# Mutating a nanobody against a cyanobacterial peptidase A2 protein

The target is a peptidase A2 domain-containing protein from Cyanophyceae.

Target sequence: MGEVRVTVKLINATDEKLINRGLLNPNLLRVYETQALVDTGATHAVIPMNIVQLLGLKISGQQIAEFADSRQEVVGLTSSVIIQIEGLDTIQTALVTGSEVLIGQTVLEDLNLLVDCRGERLTLNSKTS

Starting nanobody, numbered sequentially along the chain: DVQLQESGGGLVQAGGSLRLSCAASGSTSGIRAMGWWRQAPGKEREFVARIDIFGVTDLADSVKGRFTISIDSAENTLALQMNRLKPEDTAVYYCFASLRRAYWGQGTQVTVSS

Predicted starting complex, target first:
Amino acid sequence: MGEVRVTVKLINATDEKLINRGLLNPNLLRVYETQALVDTGATHAVIPMNIVQLLGLKISGQQIAEFADSRQEVVGLTSSVIIQIEGLDTIQTALVTGSEVLIGQTVLEDLNLLVDCRGERLTLNSKTS
Amino acid sequence: DVQLQESGGGLVQAGGSLRLSCAASGSTSGIRAMGWWRQAPGKEREFVARIDIFGVTDLADSVKGRFTISIDSAENTLALQMNRLKPEDTAVYYCFASLRRAYWGQGTQVTVSS
Repeated sequence: MGEVRVTVKLINATDEKLINRGLLNPNLLRVYETQALVDTGATHAVIPMNIVQLLGLKISGQQIAEFADSRQEVVGLTSSVIIQIEGLDTIQTALVTGSEVLIGQTVLEDLNLLVDCRGERLTLNSKTS
Repeated sequence: DVQLQESGGGLVQAGGSLRLSCAASGSTSGIRAMGWWRQAPGKEREFVARIDIFGVTDLADSVKGRFTISIDSAENTLALQMNRLKPEDTAVYYCFASLRRAYWGQGTQVTVSS
């Protein structure tokens, strides 16, 4: 079973809100596009610290994260980030750890996406409409 | 809650045009983007087009130059103008709206005969 990776666009949700209110120049919207690993064993999205910093996200909380090797750590939670996949987006908080962006179950559920492991891609859940 | 209702689907001959509409009702003030996905018979759903609150549009490569997405702000309706339709465009077209999560319509059938 191969890894499922998807292109994601990450957007600072506070920047978007300010732009919508006329309080920030749209050219200042902080956006980052990358390949993310889809991890159905993870509940929350994960964003590495360097990307958190590029997006200007703040650390606004903490949570215990459990990793695939059963190790547990206390990690930070980001301020609101918009995660966009194939034109669909959701507003999330993400765990600050690791070296690559991970997409977990909260994103998949919010966007009604299923993992197609044999096709190594995401598909839209047909039962949501 | 946001409710989405598609309309404008139907039968059309190849080379023809259709205009789909999607009306949003309910708690619509938080909508950040709207768009369309489609599902052809025996295939998985695929992205078609999106427009955000800033008017920025994104279209799938397979429909660029043929489809146009727009919002009628006076009527709070999303439109998809589909020109030069091909049999491959035959699908159920689903409207979506992005708020804190995605909301979906029930879909409208588009059938393009050769």

All structures here are computed, and the effect of each mutation is inferred from those predictions rather than measured.

## The CDR loops around target Asp89

Round 1 combines R50T/I53V/F96G/R100Q. The binder's Arg50 forms a salt bridge with target Asp89 and hydrogen-bonds to the Gly87 backbone. Its Ile53 touches target Asn20, Phe96 covers Gly87 and Leu88, and Arg100 bonds through its backbone to Thr90 and Ile91. The variant scores far below the starting design and has no reliable placement on the target. Losing the salt bridge or the aromatic ring could explain this, but the mutations cannot be separated.

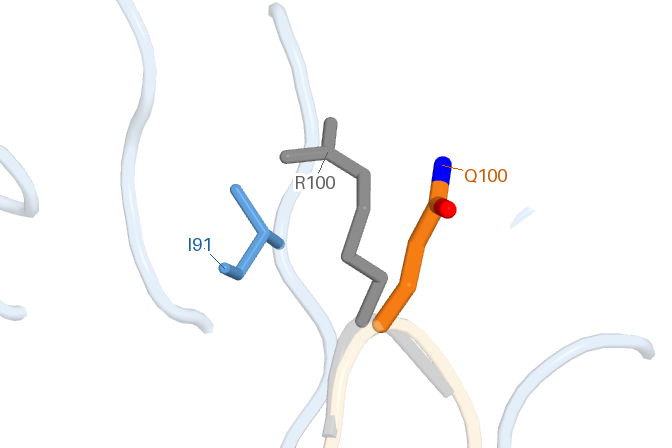
R100Q laid onto the starting pose near target Ile91, with the old side chain gray, the new one orange and the target blue. Throughout, dashed lines are the polar contacts of just the one model drawn; the description keeps to bonds found in a majority of the models.

Round 2 tries R50K/I53V/S98L/R101T, returning to positions 50 and 53 and adding two in CDR3. There, Ser98 hydrogen-bonds to target Asp89 and Arg101 rests against target Asp110. Binding is predicted to weaken sharply, and the pose becomes uncertain. Lysine keeps the charge at 50, but leucine's side chain cannot hydrogen-bond as serine's does, which is one possible cause.

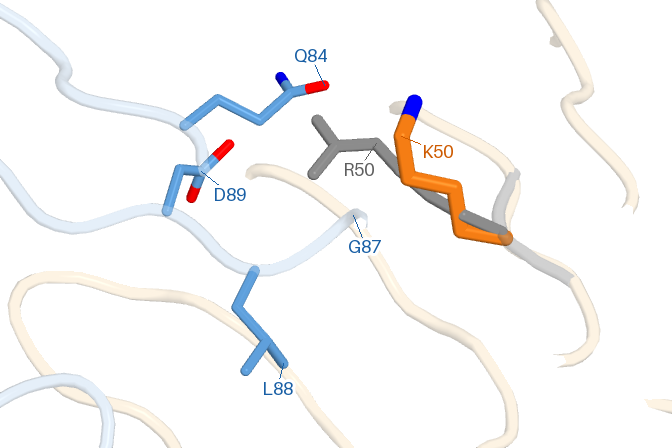
R50K laid onto the starting pose, with target Gln84, Gly87, Leu88 and Asp89.

Round 3 makes only S98F, replacing the serine that bonds to target Asp89. It scores far below the start, with no dependable binding mode. A large nonpolar ring probably crowds this spot while depriving the aspartate of a polar partner.

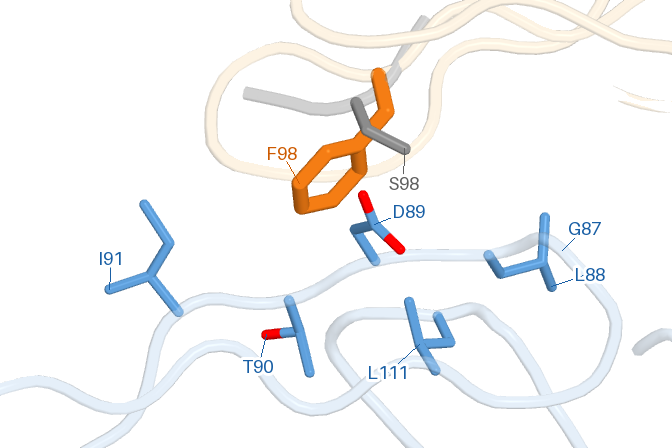
S98F among target residues Gly87 to Ile91 and Leu111.

Round 4 turns to CDR1 with R32G. The binder's Arg32 forms salt bridges with target Glu16 and Asp89 and lies against Ile82 and Ile91. The predicted loss of binding is large, and no convincing complex emerges. Glycine offers neither a charge for the acids nor a carbon chain for the isoleucines, and it may also loosen the loop.

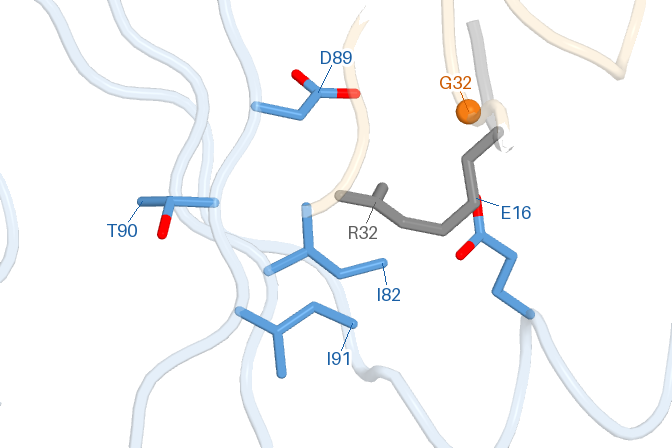
R32G with target Glu16, Ile82, Asp89, Thr90 and Ile91.

Round 5 revisits the serine facing target Asp89 with S98N. This scores above the start and becomes the parent sequence, the design that later mutations build on. Asn98 keeps the bonds to Asp89, adds one to the target's Gly87 backbone and sits against Leu88. The binder's Arg101 also gains a hydrogen bond to the backbone of target Glu109. A compact amide seems to reach more of this loop than serine does while staying polar.

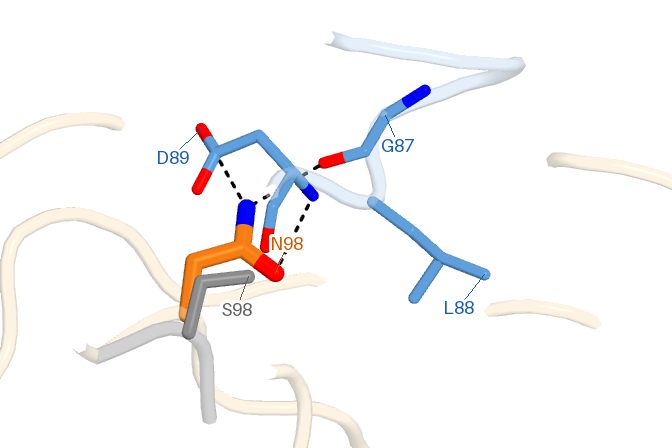
S98N beside target Gly87, Leu88 and Asp89.

## The CDR2 edge and the target's Gly87 loop

Round 6 introduces R32K/F54Y/F96Y/A102L. Along with the Arg32 salt bridges and the Phe96 ring, this alters Phe54, which leans on the target helix at Glu16, Ile19 and Asn20, and Ala102, which touches target Leu111 and bonds backbone to backbone with Asp110. The result scores far below the parent sequence and cannot be docked with confidence. Three of the swaps look conservative, yet lysine has less reach than arginine, and the tyrosines and leucine all need extra room.

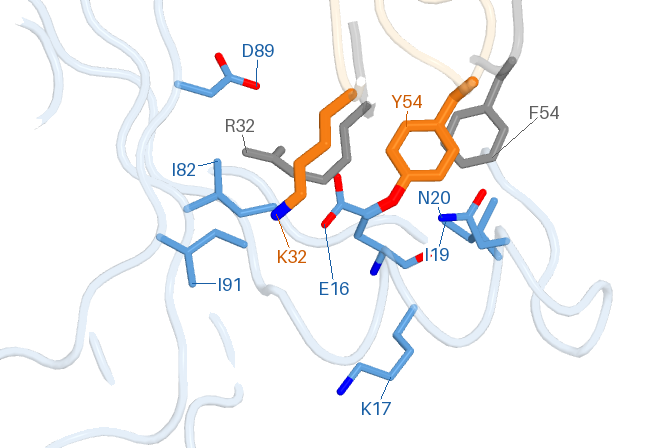
F54Y and R32K with target residues including Glu16, Ile19, Asn20 and Asp89.

Round 7 tests D58E, at a CDR2 position with no consistent target contact. Predicted binding is essentially unchanged, so the parent sequence stays. The longer glutamate just grazes target Lys9 and Gln84, apparently too lightly to matter.

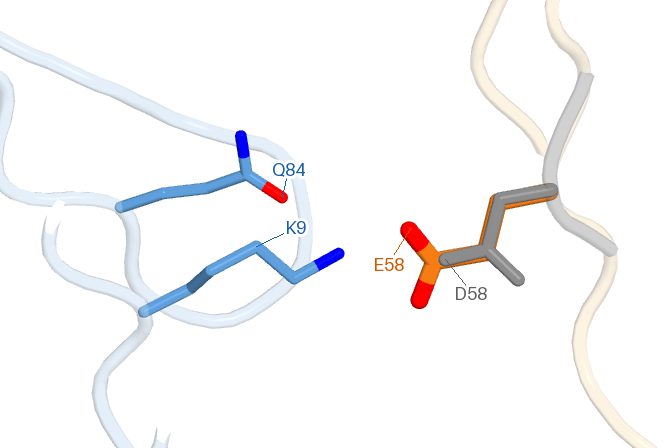
D58E near target Lys9 and Gln84.

Round 8 isolates F96Y, adding a hydroxyl to the ring that covers target Gly87 and Leu88. This alone is predicted to weaken binding greatly, leaving the pose unresolved. The site probably lacks space or a partner for a polar group. The mutation could account for round 6 by itself, though that does not clear the other three.

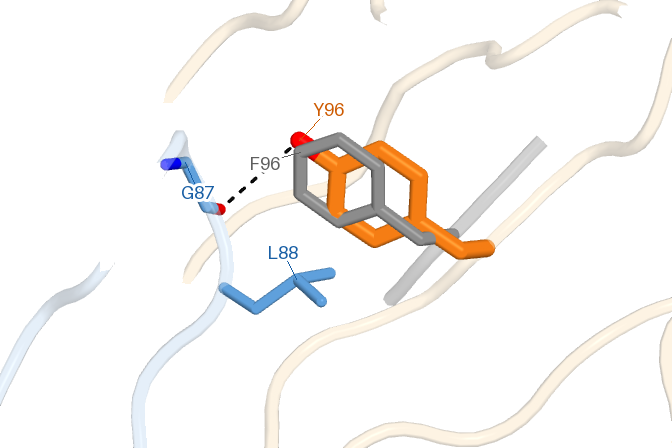
F96Y next to target Gly87 and Leu88.

## CDR3 and the neighboring loops

Round 9 brings R50S/F96H/N98K/R101H. The binder's Arg50, Phe96 and Asn98 all meet the target's Gly87 to Asp89 stretch, while Arg101 reaches Glu109 and Asp110. The variant falls far below the parent sequence, without a trustworthy pose. Lysine might seem a good match for Asp89, but any benefit is hidden among simultaneous changes to a salt bridge, a nonpolar contact and several hydrogen bonds.

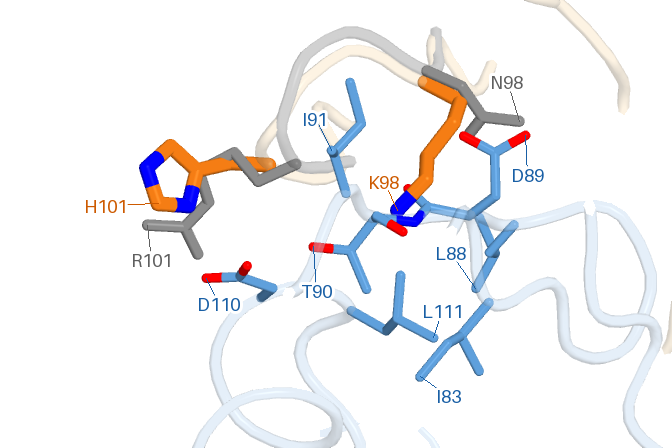
N98K and R101H laid onto the parent's pose, with target residues including Leu88, Asp89, Asp110 and Leu111.

In round 10, F54Q/N98Q/R100K/A102V changes the ring against the target helix, the amide at target Asp89, and the CDR3 residues whose backbones pair with target Ile91 and Asp110. Predicted binding drops steeply, and the nanobody finds no clear position. Glutamine may overshoot the partners that asparagine reaches, or branched valine may disturb the backbone pairing, but neither is tested alone.

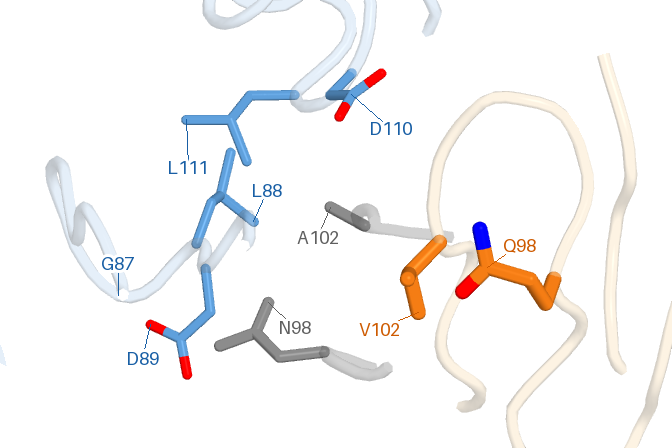
A102V and N98Q with target Gly87, Leu88, Asp89, Asp110 and Leu111.

Round 11 applies R32K/F54L/L99T/R101I. The binder's Leu99 only brushes target Asp89 and Ile91, whereas Arg32 pairs with Glu16 and Asp89, Phe54 meets the helix and Arg101 bonds to Glu109. The design scores well under the parent sequence, by a large margin, and its placement is unreliable. Replacing both arginines beside acidic patches is a plausible reason.

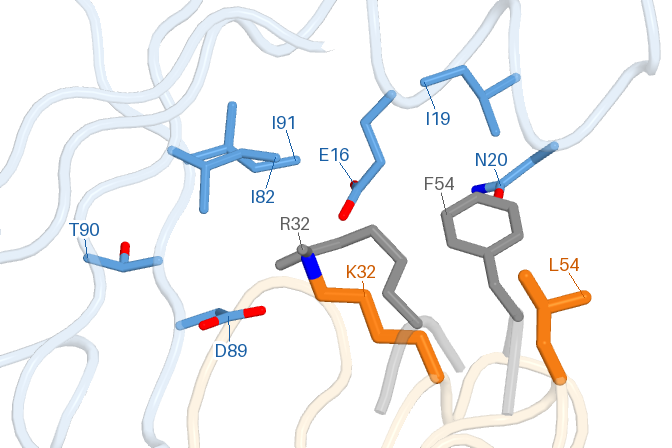
R32K and F54L with target residues including Glu16, Ile19, Asn20 and Asp89.

Round 12 uses R32H/R50Y/F54L/L99M, changing both binder arginines that pair with target Asp89, plus the helix contact at 54 and the light contact at 99. Much weaker binding is predicted, with no settled pose. Tyrosine is uncharged and histidine mostly so, which likely leaves Asp89 without its salt bridges, although the other mutations may contribute.

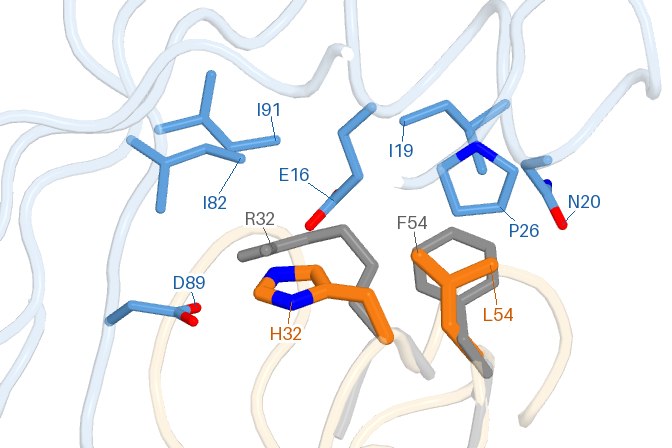
R32H and F54L laid onto the parent's pose, with target residues including Glu16, Ile19, Asn20 and Asp89.

Round 13 reverses a charge with R100D. The binder's Arg100 hydrogen-bonds to target Thr90 and Ile91 through its main chain. The variant scores about level with the parent sequence and is not carried forward. Asp100 makes the same bonds, which suggests that the backbone does the work here and the side chain matters little.

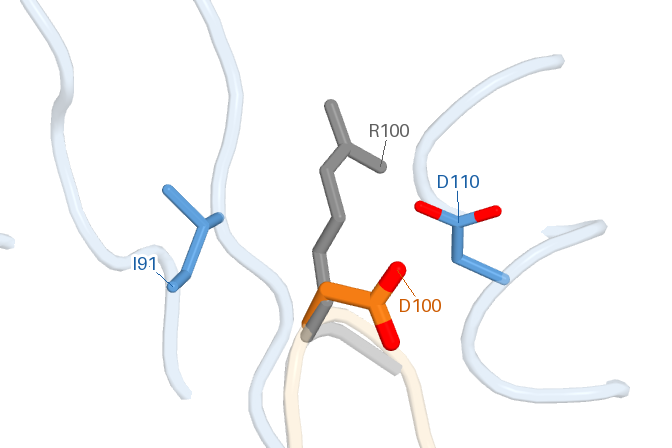
R100D with target Ile91 and Asp110.

Round 14 combines I53K/F96L/N98L/L99I. These binder positions touch, in turn, target Asn20, Gly87 and Leu88, the Gly87 to Asp89 backbone, and the fringe of Asp89 and Ile91. It scores far below the parent sequence, and no credible complex forms in the model. Leucine resembles asparagine in size but lacks its hydrogen-bonding amide, and at 96 it cannot supply a flat ring. Either could matter.

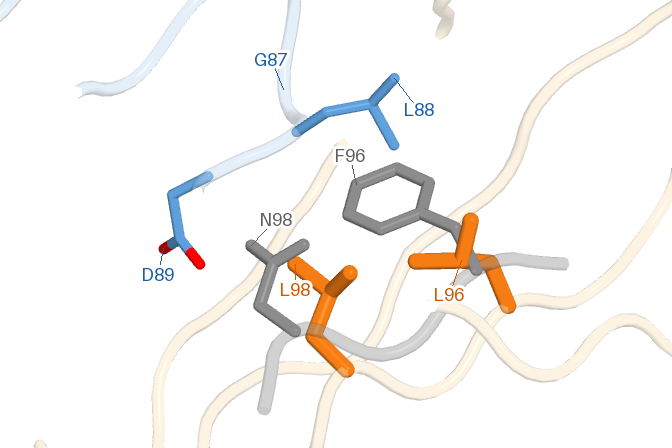
N98L and F96L beside target Gly87, Leu88 and Asp89.

Round 15 takes R101H alone, replacing the arginine that bonds to the backbone of target Glu109 and rests on Asp110. It is predicted to weaken binding substantially. His101 still touches Asp110, but the Glu109 bond disappears, as does the backbone bond between binder Arg100 and target Ile91. Arginine's length and charge probably help hold this part of CDR3 in place.

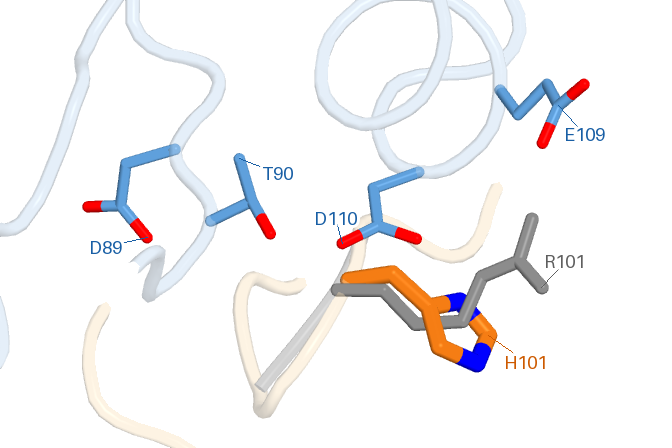
R101H with target Asp89, Thr90, Glu109 and Asp110.

## The rim and center of the interface

Round 16 makes F54P/T57I/D58E/R100D. The binder's Phe54 leans on the target helix, Thr57 and Asp58 have no steady contacts, and Arg100 bonds through its backbone. The combination is predicted to strengthen binding and becomes the new parent sequence. Pro54 only skims target Ile19 and Asn20, Ile57 has no steady partner, Glu58 grazes Lys9 and Gln84, and Asp100 keeps the backbone bonds. The contacts do not explain the gain. D58E and R100D were each neutral alone, so a change in CDR2 shape or stiffness is possible, but no single mutation can be credited.

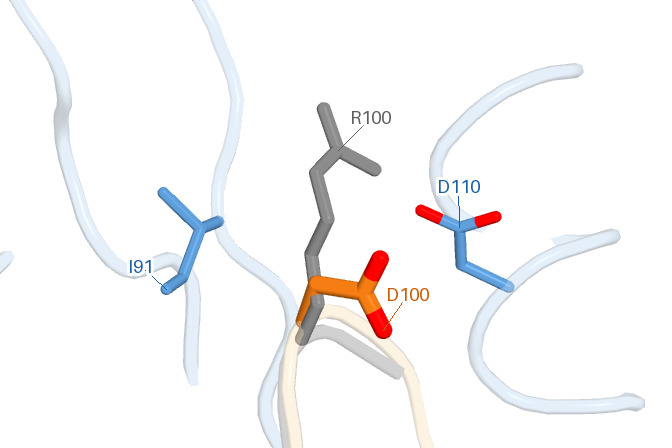
R100D, one of this round's mutations, with target Ile91 and Asp110.

Round 17 tries F96N on the ring covering target Gly87 and Leu88. The variant scores far below the new parent sequence. Asn96 hardly reaches either residue. Although binder Arg32 gains a contact with target Ile82, the framework loses those of Glu44 with target Arg121, Arg45 with Leu122 and Phe47 with Glu86. A small polar side chain probably leaves a gap and lets the nanobody shift.

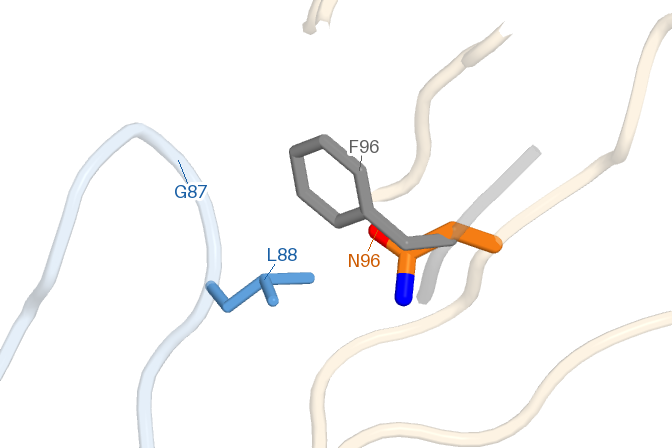
F96N beside target Gly87 and Leu88.

## What this target wants from a binder

The best design comes from round 16 and carries F54P/T57I/D58E/S98N/R100D. It scores far above the start, with a confidently predicted interface.

Final sequence: DVQLQESGGGLVQAGGSLRLSCAASGSTSGIRAMGWWRQAPGKEREFVARIDIPGVIELADSVKGRFTISIDSAENTLALQMNRLKPEDTAVYYCFANLDRAYWGQGTQVTVSS

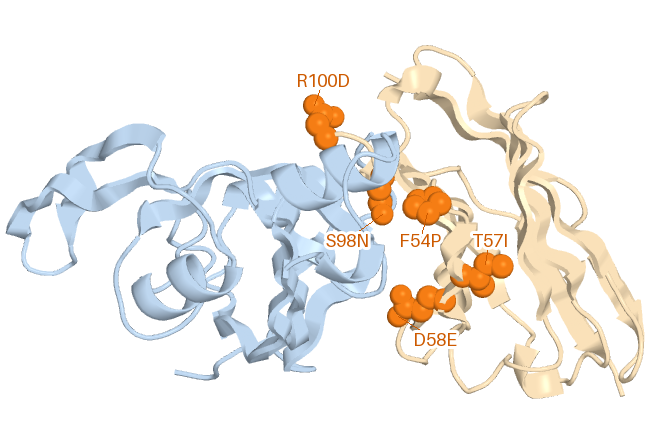
The final complex, with the target pale blue, the binder pale orange and the side chains that differ from the start as orange spheres.

The predictions favor a close fit around target Gly87, Leu88 and Asp89. On the binder, that means phenylalanine at 96, a small hydrogen-bonding residue at 98, preferably asparagine, and arginine at 32 to span target Glu16 and Asp89. Binder Arg50 also pairs with Asp89 and is worth keeping, though it was only ever changed alongside other positions.

Toward target Glu109 and Asp110, the predictions favor arginine at 101, with the backbones of binder residues 100 and 102 bonded to the target. The framework's Trp37 and Trp104 cover target Leu88 and Leu124, but neither was mutated.

There is more freedom at binder positions 58 and 100, and the best design does without a ring at 54. The changes to avoid are a polar group at 96, a bulky nonpolar residue at 98, and giving up the long, positively charged side chains at 32 and 101.